Fitting a nanobody to a nucleotidyltransferase domain

A binder for this site has to cover aromatic and aliphatic side chains while accommodating the charged residues and backbone groups that lie among them. Burying nonpolar surface is generally favorable, but a polar group that loses its water needs a new partner. The target is a nucleotidyltransferase domain-containing protein from Chloroflexota, and the site spans both helices and strands. Every structure here is computed, and each gain, loss or lack of effect is likewise an estimate, not a measurement.

Target sequence: MSVRIWKADRQRIQSGLARWLKEIIEPAREVREVWLFGSYARGEEWPGSDVDLLLIVREAEGRFEDRALRYIPLRSDLPLEIFVYTEEEARALSGQPGSLVWIAFREGQCLWRREEDPGSGE

Starting nanobody: QVQLVESGGGLVQAGGSLRLSCAASGRTSNIYRMGWYRQAPGKQRELVAAILYNGYTDYGDFVKGRFTISRGNAKNTVYLQMNSLSVEDTAVYYCAANAQVDLSGAVGGFTNEDYWGQGTQVTVSS

Here is the predicted structure of the unmutated complex.
């Protein structure tokens, strides 16, 4: 794989992630944190590698495997792999070596986090 | 864009304690992980402790409960409380931080913004 092709693909993915954050994640008020992990976080990706994303949400409905569907963009070629955990699940899993949360917190990058409202939890 | 300044190093007798401090300045709002690494002569740099903005902590295996990382009230300062020190803990201790990349401006890849302090010497005498 040439360096030129690899650099262009990274730029496409990066621009797509920025748009995804703005258009899908920011409006989804339940989302608190977005973490990048896996090959992209380690700088080991190739064109076509999945972009592994951990979303931490206040609450989630339905089966675990179906949670990601609401965050997948309909008209994008981004190879996103999205895993959705609640805050409570993330706290429990962060202490479990080998879990996706444990890996993301240790090796991943925080791409985005929601600012708290000043009066929350008075 | 971020400067890290360590303090609190010095000479201590074996069995004693030290508390290291690291103050971050500059654009600190994007920092999501702060921590400590150490390097002894002839050895590779190794993780001592890290703390995330959401409170998660991680420690190197050699710590074995002797050290504790914490964050100050202002969130821009981290502390490393080091207890039960032995001569094997003698090293230069570096503060480190990771900051969120600005995806809108970071053309060319997913480059972590890593910041390092200049290091503070910890010497444990027998």

Numbering runs sequentially along each chain, without an antibody scheme. Target residues are always identified as such, and all others belong to the nanobody.

In the starting model, the loops CDR1 and CDR2 cover target strand residues E33, W35, C110 and R113 and reach the helix carrying target F105 and R106. The long CDR3 extends to target Q14, L17 and A18 on another helix. Each candidate is built from and compared with the baseline, meaning the best design so far.

The first candidate carries Q100→L in CDR3, where glutamine rests against target C110 and hydrogen-bonds to target R113. Predicted binding is essentially unchanged, so the baseline stays. Leucine keeps the packing but cannot make the hydrogen bond, and the bonds from I31 to target R113 and from N54 to target E33 also disappear. These polar links may be worth little, as is common where water competes for them.

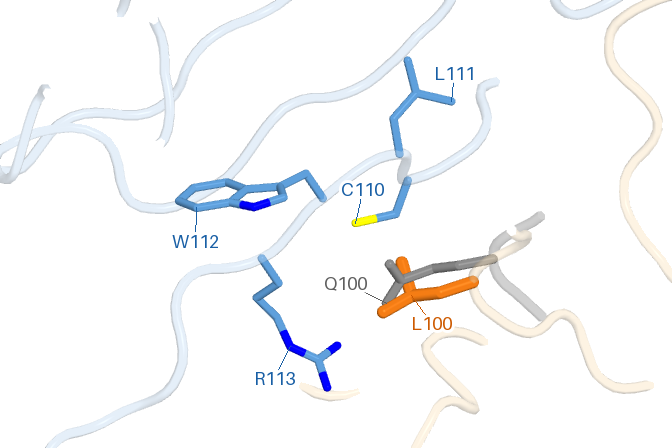
Q100→L is shown with the old side chain in gray, the new one in orange, and target C110, L111, W112 and R113 in blue. Here and below, any dashes link polar atoms that lie close in one sampled model; the description keeps to bonds found in a majority of the models.

Next, R33→D in CDR1 is paired with V101→Y in CDR3. The arginine hydrogen-bonds to the backbone of target F105 and G108, while the valine only grazes target Q109. The pair is expected to hurt badly and is dropped. The nanobody can no longer be placed reliably on the target. Aspartate is short and cannot donate hydrogen bonds to backbone carbonyls, which makes it the likelier cause, although the tyrosine may contribute.

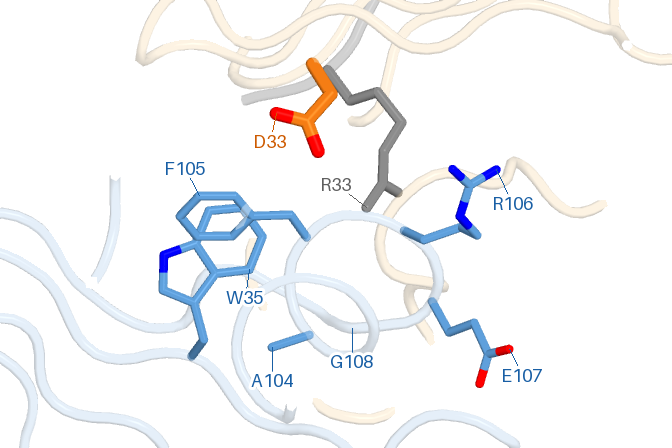
R33→D is overlaid on the baseline pose, near target W35, F105 and G108.

Y53→I replaces a CDR2 tyrosine that hydrogen-bonds to target E33 and lies against target E33, C110 and R113. The replacement is predicted to be neutral and is not kept. Isoleucine touches only target R113, and CDR1 loses some hydrogen bonds, including the one from R33 to target G108. The tyrosine's own hydrogen bond therefore seems dispensable.

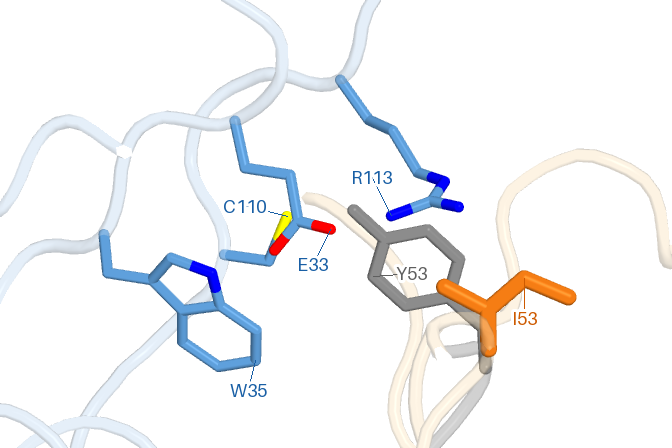
Y53→I appears with target E33, W35, C110 and R113.

G109→L adds a side chain to a CDR3 glycine whose backbone hydrogen-bonds to target Q14. Predicted binding stays about the same, and glycine is retained. Leucine preserves the bond and contacts target Q14, L17, L36 and L111, but neighboring F110 gives up target Q14, L17 and L36. One nonpolar group apparently displaces another, for little net gain.

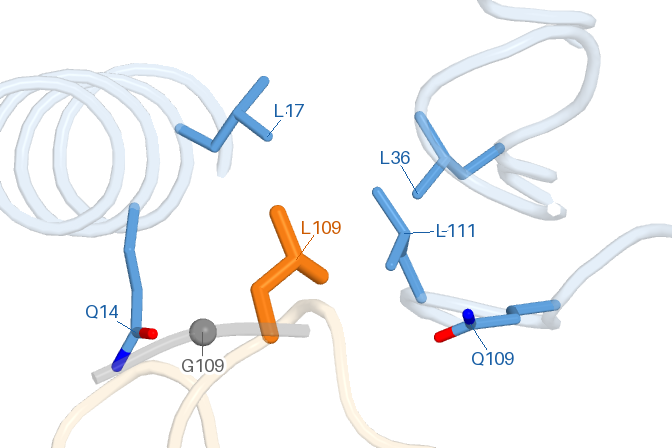
G109→L is shown near target Q14, L17, L36 and L111, with the old binder overlaid on the new pose.

R33→D now comes with A106→D in CDR3, altering both the arginine that bonds to the target backbone and an alanine that brushes target Q14. Predicted binding is greatly reduced, and the baseline stands. Again no dependable binding arrangement emerges. Because the same result accompanies two different partner replacements, suspicion falls on the shared change at position 33.

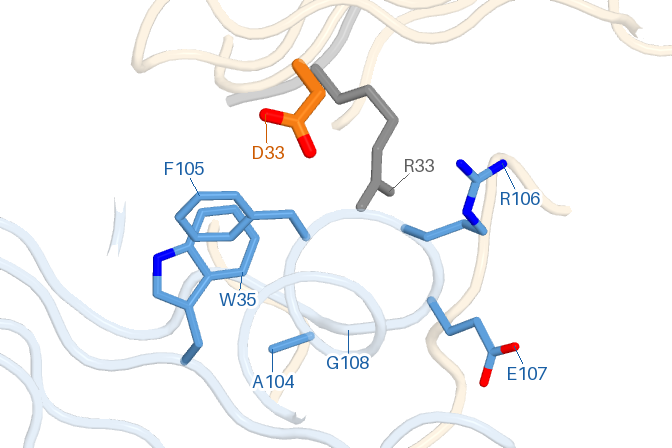
R33→D is superimposed on the baseline pose beside target W35 and A104 through G108.

D58→S removes a CDR2 aspartate that forms a salt bridge with target R106. This candidate is predicted to bind more tightly and becomes the baseline. Serine makes only glancing contact with that arginine, but the backbone of Y59 now hydrogen-bonds to it, and F110 gains contact with target R10. An exposed salt bridge often barely repays the cost of stripping water from its charges, and the smaller, neutral residue may let the arginine settle against the nanobody backbone.

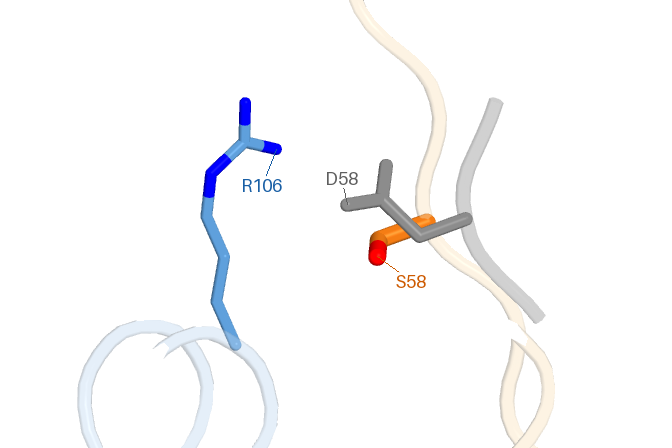
D58→S is drawn beside target R106.

With S58 in place, Q100→F puts a ring where glutamine now contacts just target C110. The replacement is predicted to be deleterious and is discarded. Phenylalanine lies against target C110 and R113, while the backbone of S29 loses its bond to that arginine. Since leucine is tolerated here, the difficulty may be the ring's size and rigidity more than its nonpolar character.

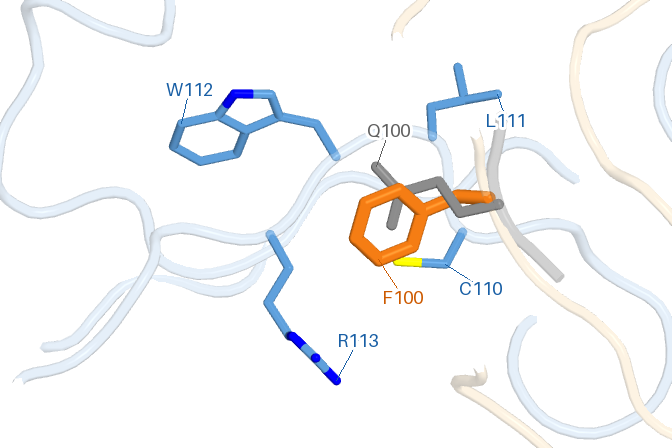
Q100→F appears alongside target C110, L111, W112 and R113.

Another candidate combines Q100→L and G109→L, at positions that currently touch target C110 and skim target Q14, respectively. Together they leave predicted binding about level, and neither is carried forward. L100 spreads over target C110, L111 and W112, while L109 meets target Q14, L17 and L111 and bonds through its backbone to target Q109. The contacts do not explain why this wider coverage brings no benefit.

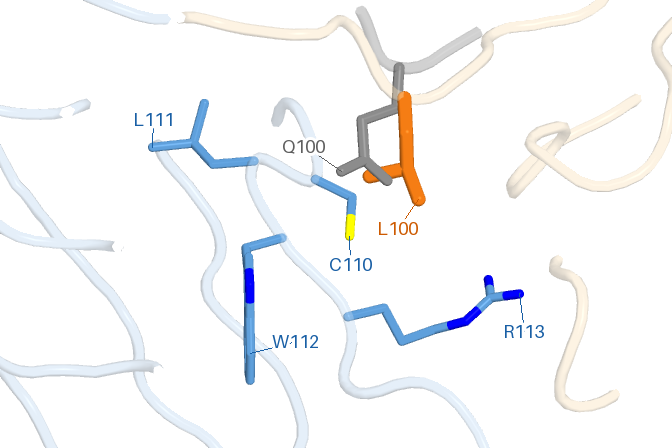
Q100→L from the paired replacement is shown with target C110 through R113.

G108→N changes a CDR3 glycine that only just reaches target Q14. No appreciable effect on binding is predicted, so the baseline is kept. Asparagine finds no lasting partner on the target, which suggests that this position faces mostly solvent.

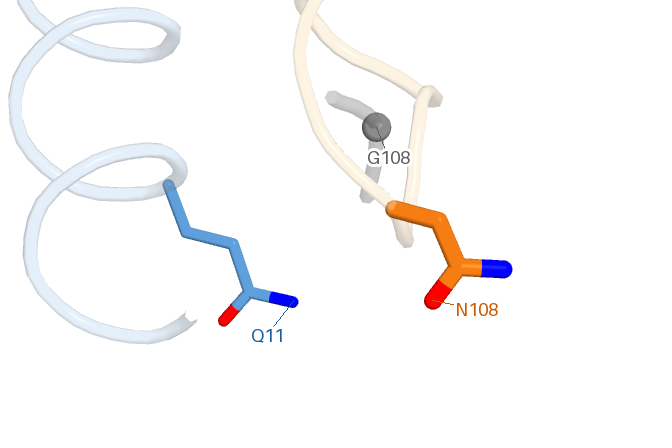
G108→N is drawn with target Q11, the old binder being superimposed on the new pose.

Y56→K in CDR2 is then combined with G108→Q at that same peripheral glycine. The tyrosine lies against target R91, S94 and F105 and hydrogen-bonds to the backbone of target R91. The candidate is predicted to bind much more weakly and is set aside. Lysine retains packing only with target S94 and brings a positive charge near target R91, while Q108 makes no stable contact and L52 loses touch with target W35. Repulsion and the missing ring are plausible causes, though the two replacements are not separated.

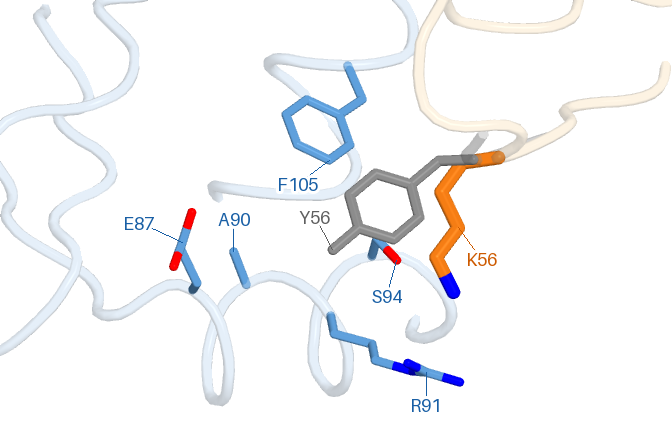
Y56→K is shown among target E87, A90, R91, S94 and F105.

Y32→E exchanges a CDR1 tyrosine that nestles against target W35, Q109 and C110. The change is predicted to be strongly deleterious, and tyrosine stays. The model yields no trustworthy placement for the complex. Glutamate probably suits this spot poorly because it removes a broad packing surface and brings charge to the target's tryptophan and cysteine.

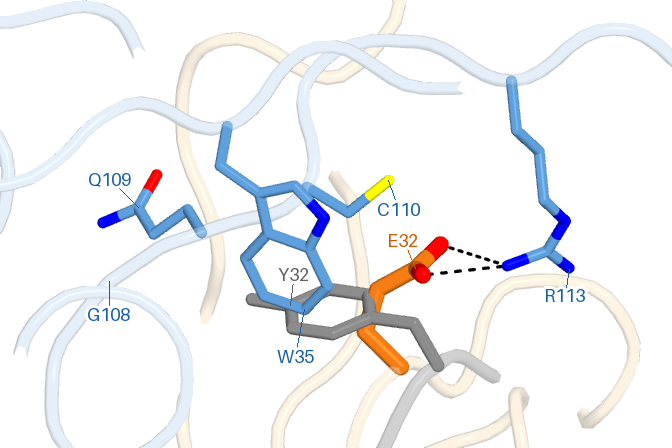
Y32→E appears with target W35, G108, Q109, C110 and R113.

Y53→F removes only the hydroxyl from a tyrosine that currently hydrogen-bonds to target E33 and leans on target E33 and R113. Predicted binding is improved, making this the new baseline. Phenylalanine contacts target E33, C110 and R113, N54 gains packing with target E33, and the F110 backbone bonds to target Q109. Given the neutral isoleucine result, a reasonable reading is that the ring is useful while the hydroxyl costs more to bury than it returns.

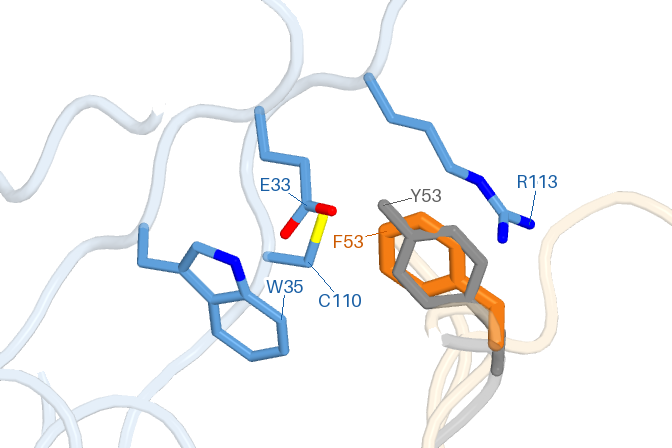
Y53→F is pictured with target E33, W35, C110 and R113.

R33→A, made alone, trims away the side chain that bonds to the backbone of target F105 and G108. Predicted binding falls steeply, and arginine is retained. As with aspartate, no reliable complex is obtained. This time no negative charge is introduced, so losing the arginine is enough. Its long side chain probably anchors the nanobody by donating hydrogen bonds to carbonyls at the end of the target helix.

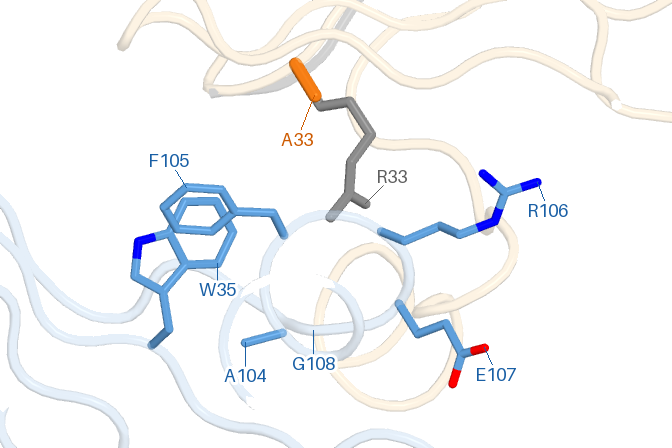
R33→A is overlaid on the baseline pose next to target W35, F105 and G108.

S29→A alters a CDR1 serine whose backbone hydrogen-bonds to target R113. The effect is predicted to be neutral, and serine remains. Alanine makes the same bond, which makes sense for an interaction that does not use the side chain.

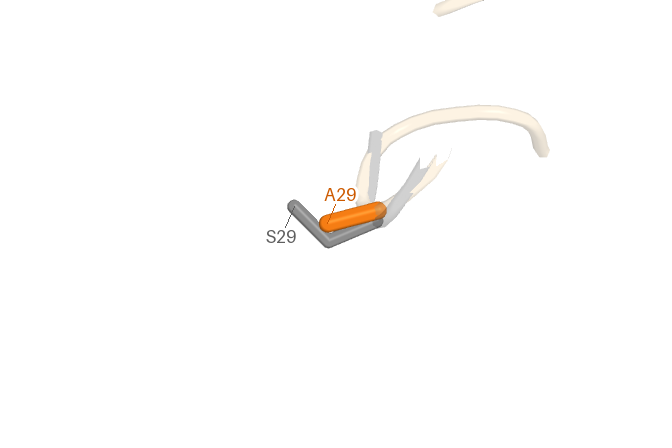
S29→A is shown with no target residue near enough to be drawn.

F53→W and Y56→W enlarge two CDR2 rings at once. F53 contacts target E33, C110 and R113, while Y56 lies against target S94 and F105 and bonds to that serine's backbone. The pair is expected to help, and both enter the baseline. W53 meets target E33, W35 and R113, and W56 keeps the tyrosine's contacts while extending to target W102 and R106. S58 also gains a hydrogen bond to target R106. Broader aromatic packing seems to outweigh the hydrogen bonds lost by S29, I31 and N54, but neither tryptophan can be credited alone.

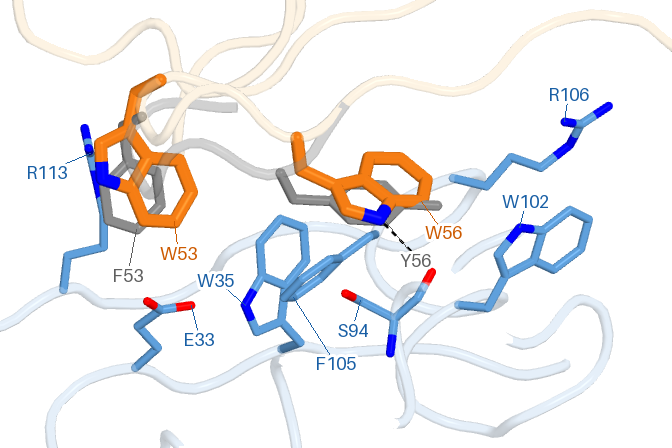
F53→W and Y56→W appear with target E33, W35, S94, W102, F105, R106 and R113.

Y32→W and S58→G change the ring beside target W35, Q109 and C110 and the serine bonded to target R106. Predicted binding is sharply reduced, so both are rejected. Tryptophan has the same neighbors as tyrosine, but glycine makes no persistent contact, framework residue L47 leaves target R106, and R33 loses its bonds to the target backbone. The larger ring may dislodge the adjacent arginine, or glycine may loosen CDR2, and this candidate cannot distinguish the two.

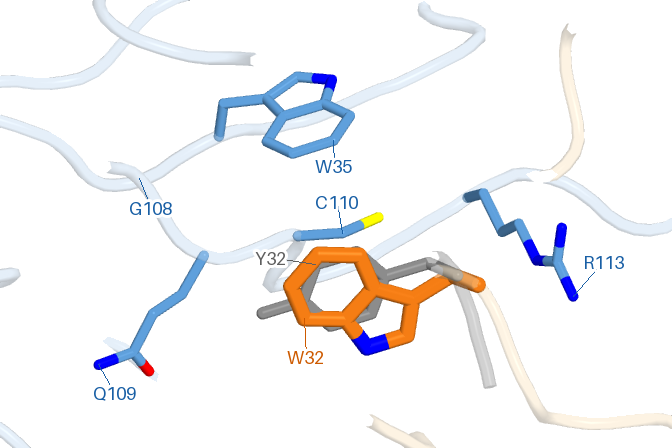
Y32→W is drawn near target W35, G108, Q109, C110 and R113.

W56→Y is accompanied by D114→T in CDR3. The tryptophan spans target S94, W102, F105 and R106, whereas the aspartate has no consistent contact. This combination is predicted to bind more weakly and is not adopted. Tyrosine touches target R91, S94 and F105 but misses target W102 and R106. Position 56 and S58 both lose their hydrogen bonds, although those of S29, I31 and N54 return. This supports a role for the larger ring, without excluding an indirect effect of T114.

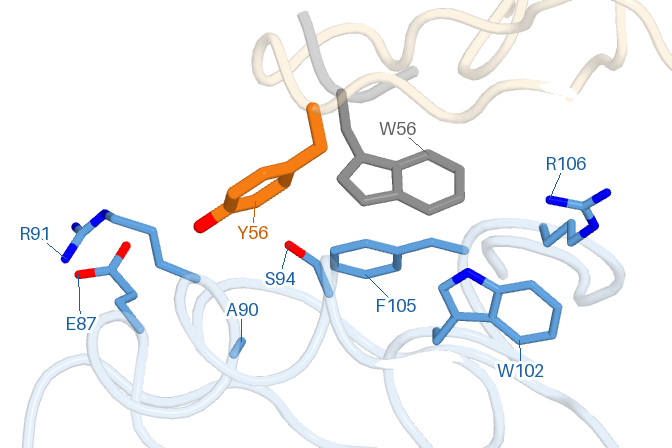
W56→Y is shown with target R91, S94, W102, F105 and R106.

F110→K replaces a CDR3 phenylalanine that contacts target R10, I13, Q14, L17, L36 and Y40 and bonds through its backbone to target Q109. The replacement is predicted to be beneficial and joins the baseline. Lysine itself only grazes target Q14, but the backbones of L103 and A106 now hydrogen-bond to that glutamine, and T111 settles against target L36. The lysine's own contacts do not explain the gain, which may come from the loop rearranging once the ring is gone.

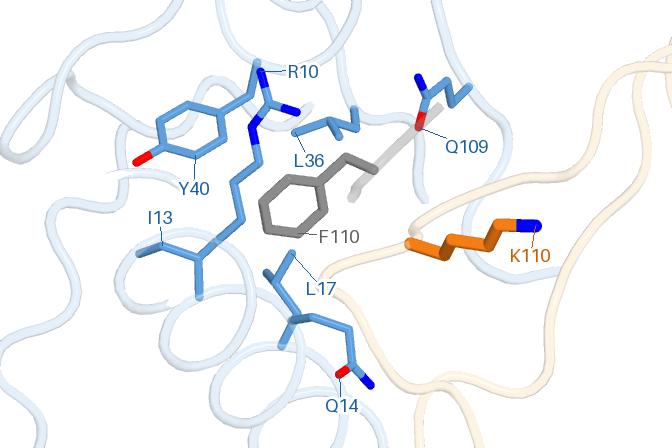
F110→K appears among target R10, I13, Q14, L17, L36, Y40 and Q109.

The best design overall carries Y53→W, Y56→W, D58→S and F110→K. It is predicted to bind far more tightly than the starting nanobody, and its interface is modelled with confidence.

Final sequence: QVQLVESGGGLVQAGGSLRLSCAASGRTSNIYRMGWYRQAPGKQRELVAAILWNGWTSYGDFVKGRFTISRGNAKNTVYLQMNSLSVEDTAVYYCAANAQVDLSGAVGGKTNEDYWGQGTQVTVSS

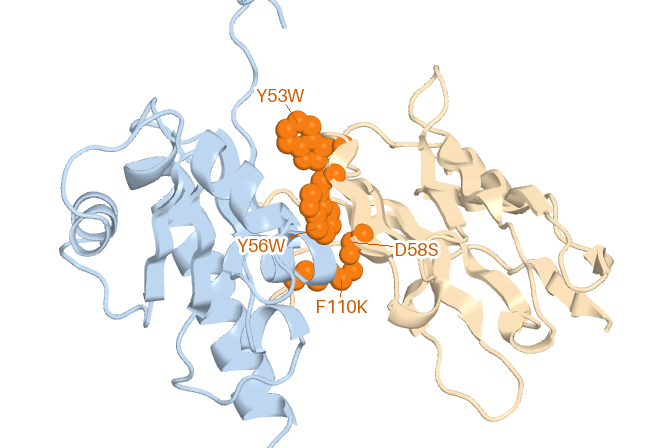
The whole final complex is shown with the target in pale blue, the nanobody in pale orange, and side chains that differ from the start as orange spheres.

For this target, the predictions favor a binder anchored by CDR1 and CDR2. Position 33 calls for arginine to reach the backbone of target F105 and G108, and position 32 for tyrosine against target W35, Q109 and C110. Large aromatics are favored at positions 53 and 56, with tryptophan at 56 reaching target W102 and F105, while L52 lies against target W35 and F105. Opposite target R106, a small neutral serine at 58 is preferred to aspartate. In CDR3, lysine at 110 is favored over phenylalanine, seemingly because it lets the loop backbone engage target Q14, whereas extra leucines at 100 and 109 add no clear benefit.

The predictions argue against removing R33, putting an acid at 32 or placing phenylalanine at 100. Less directly, because these changes come in pairs, they also discourage a positive charge at 56 near target R91 and the combination of tryptophan at 32 with glycine at 58.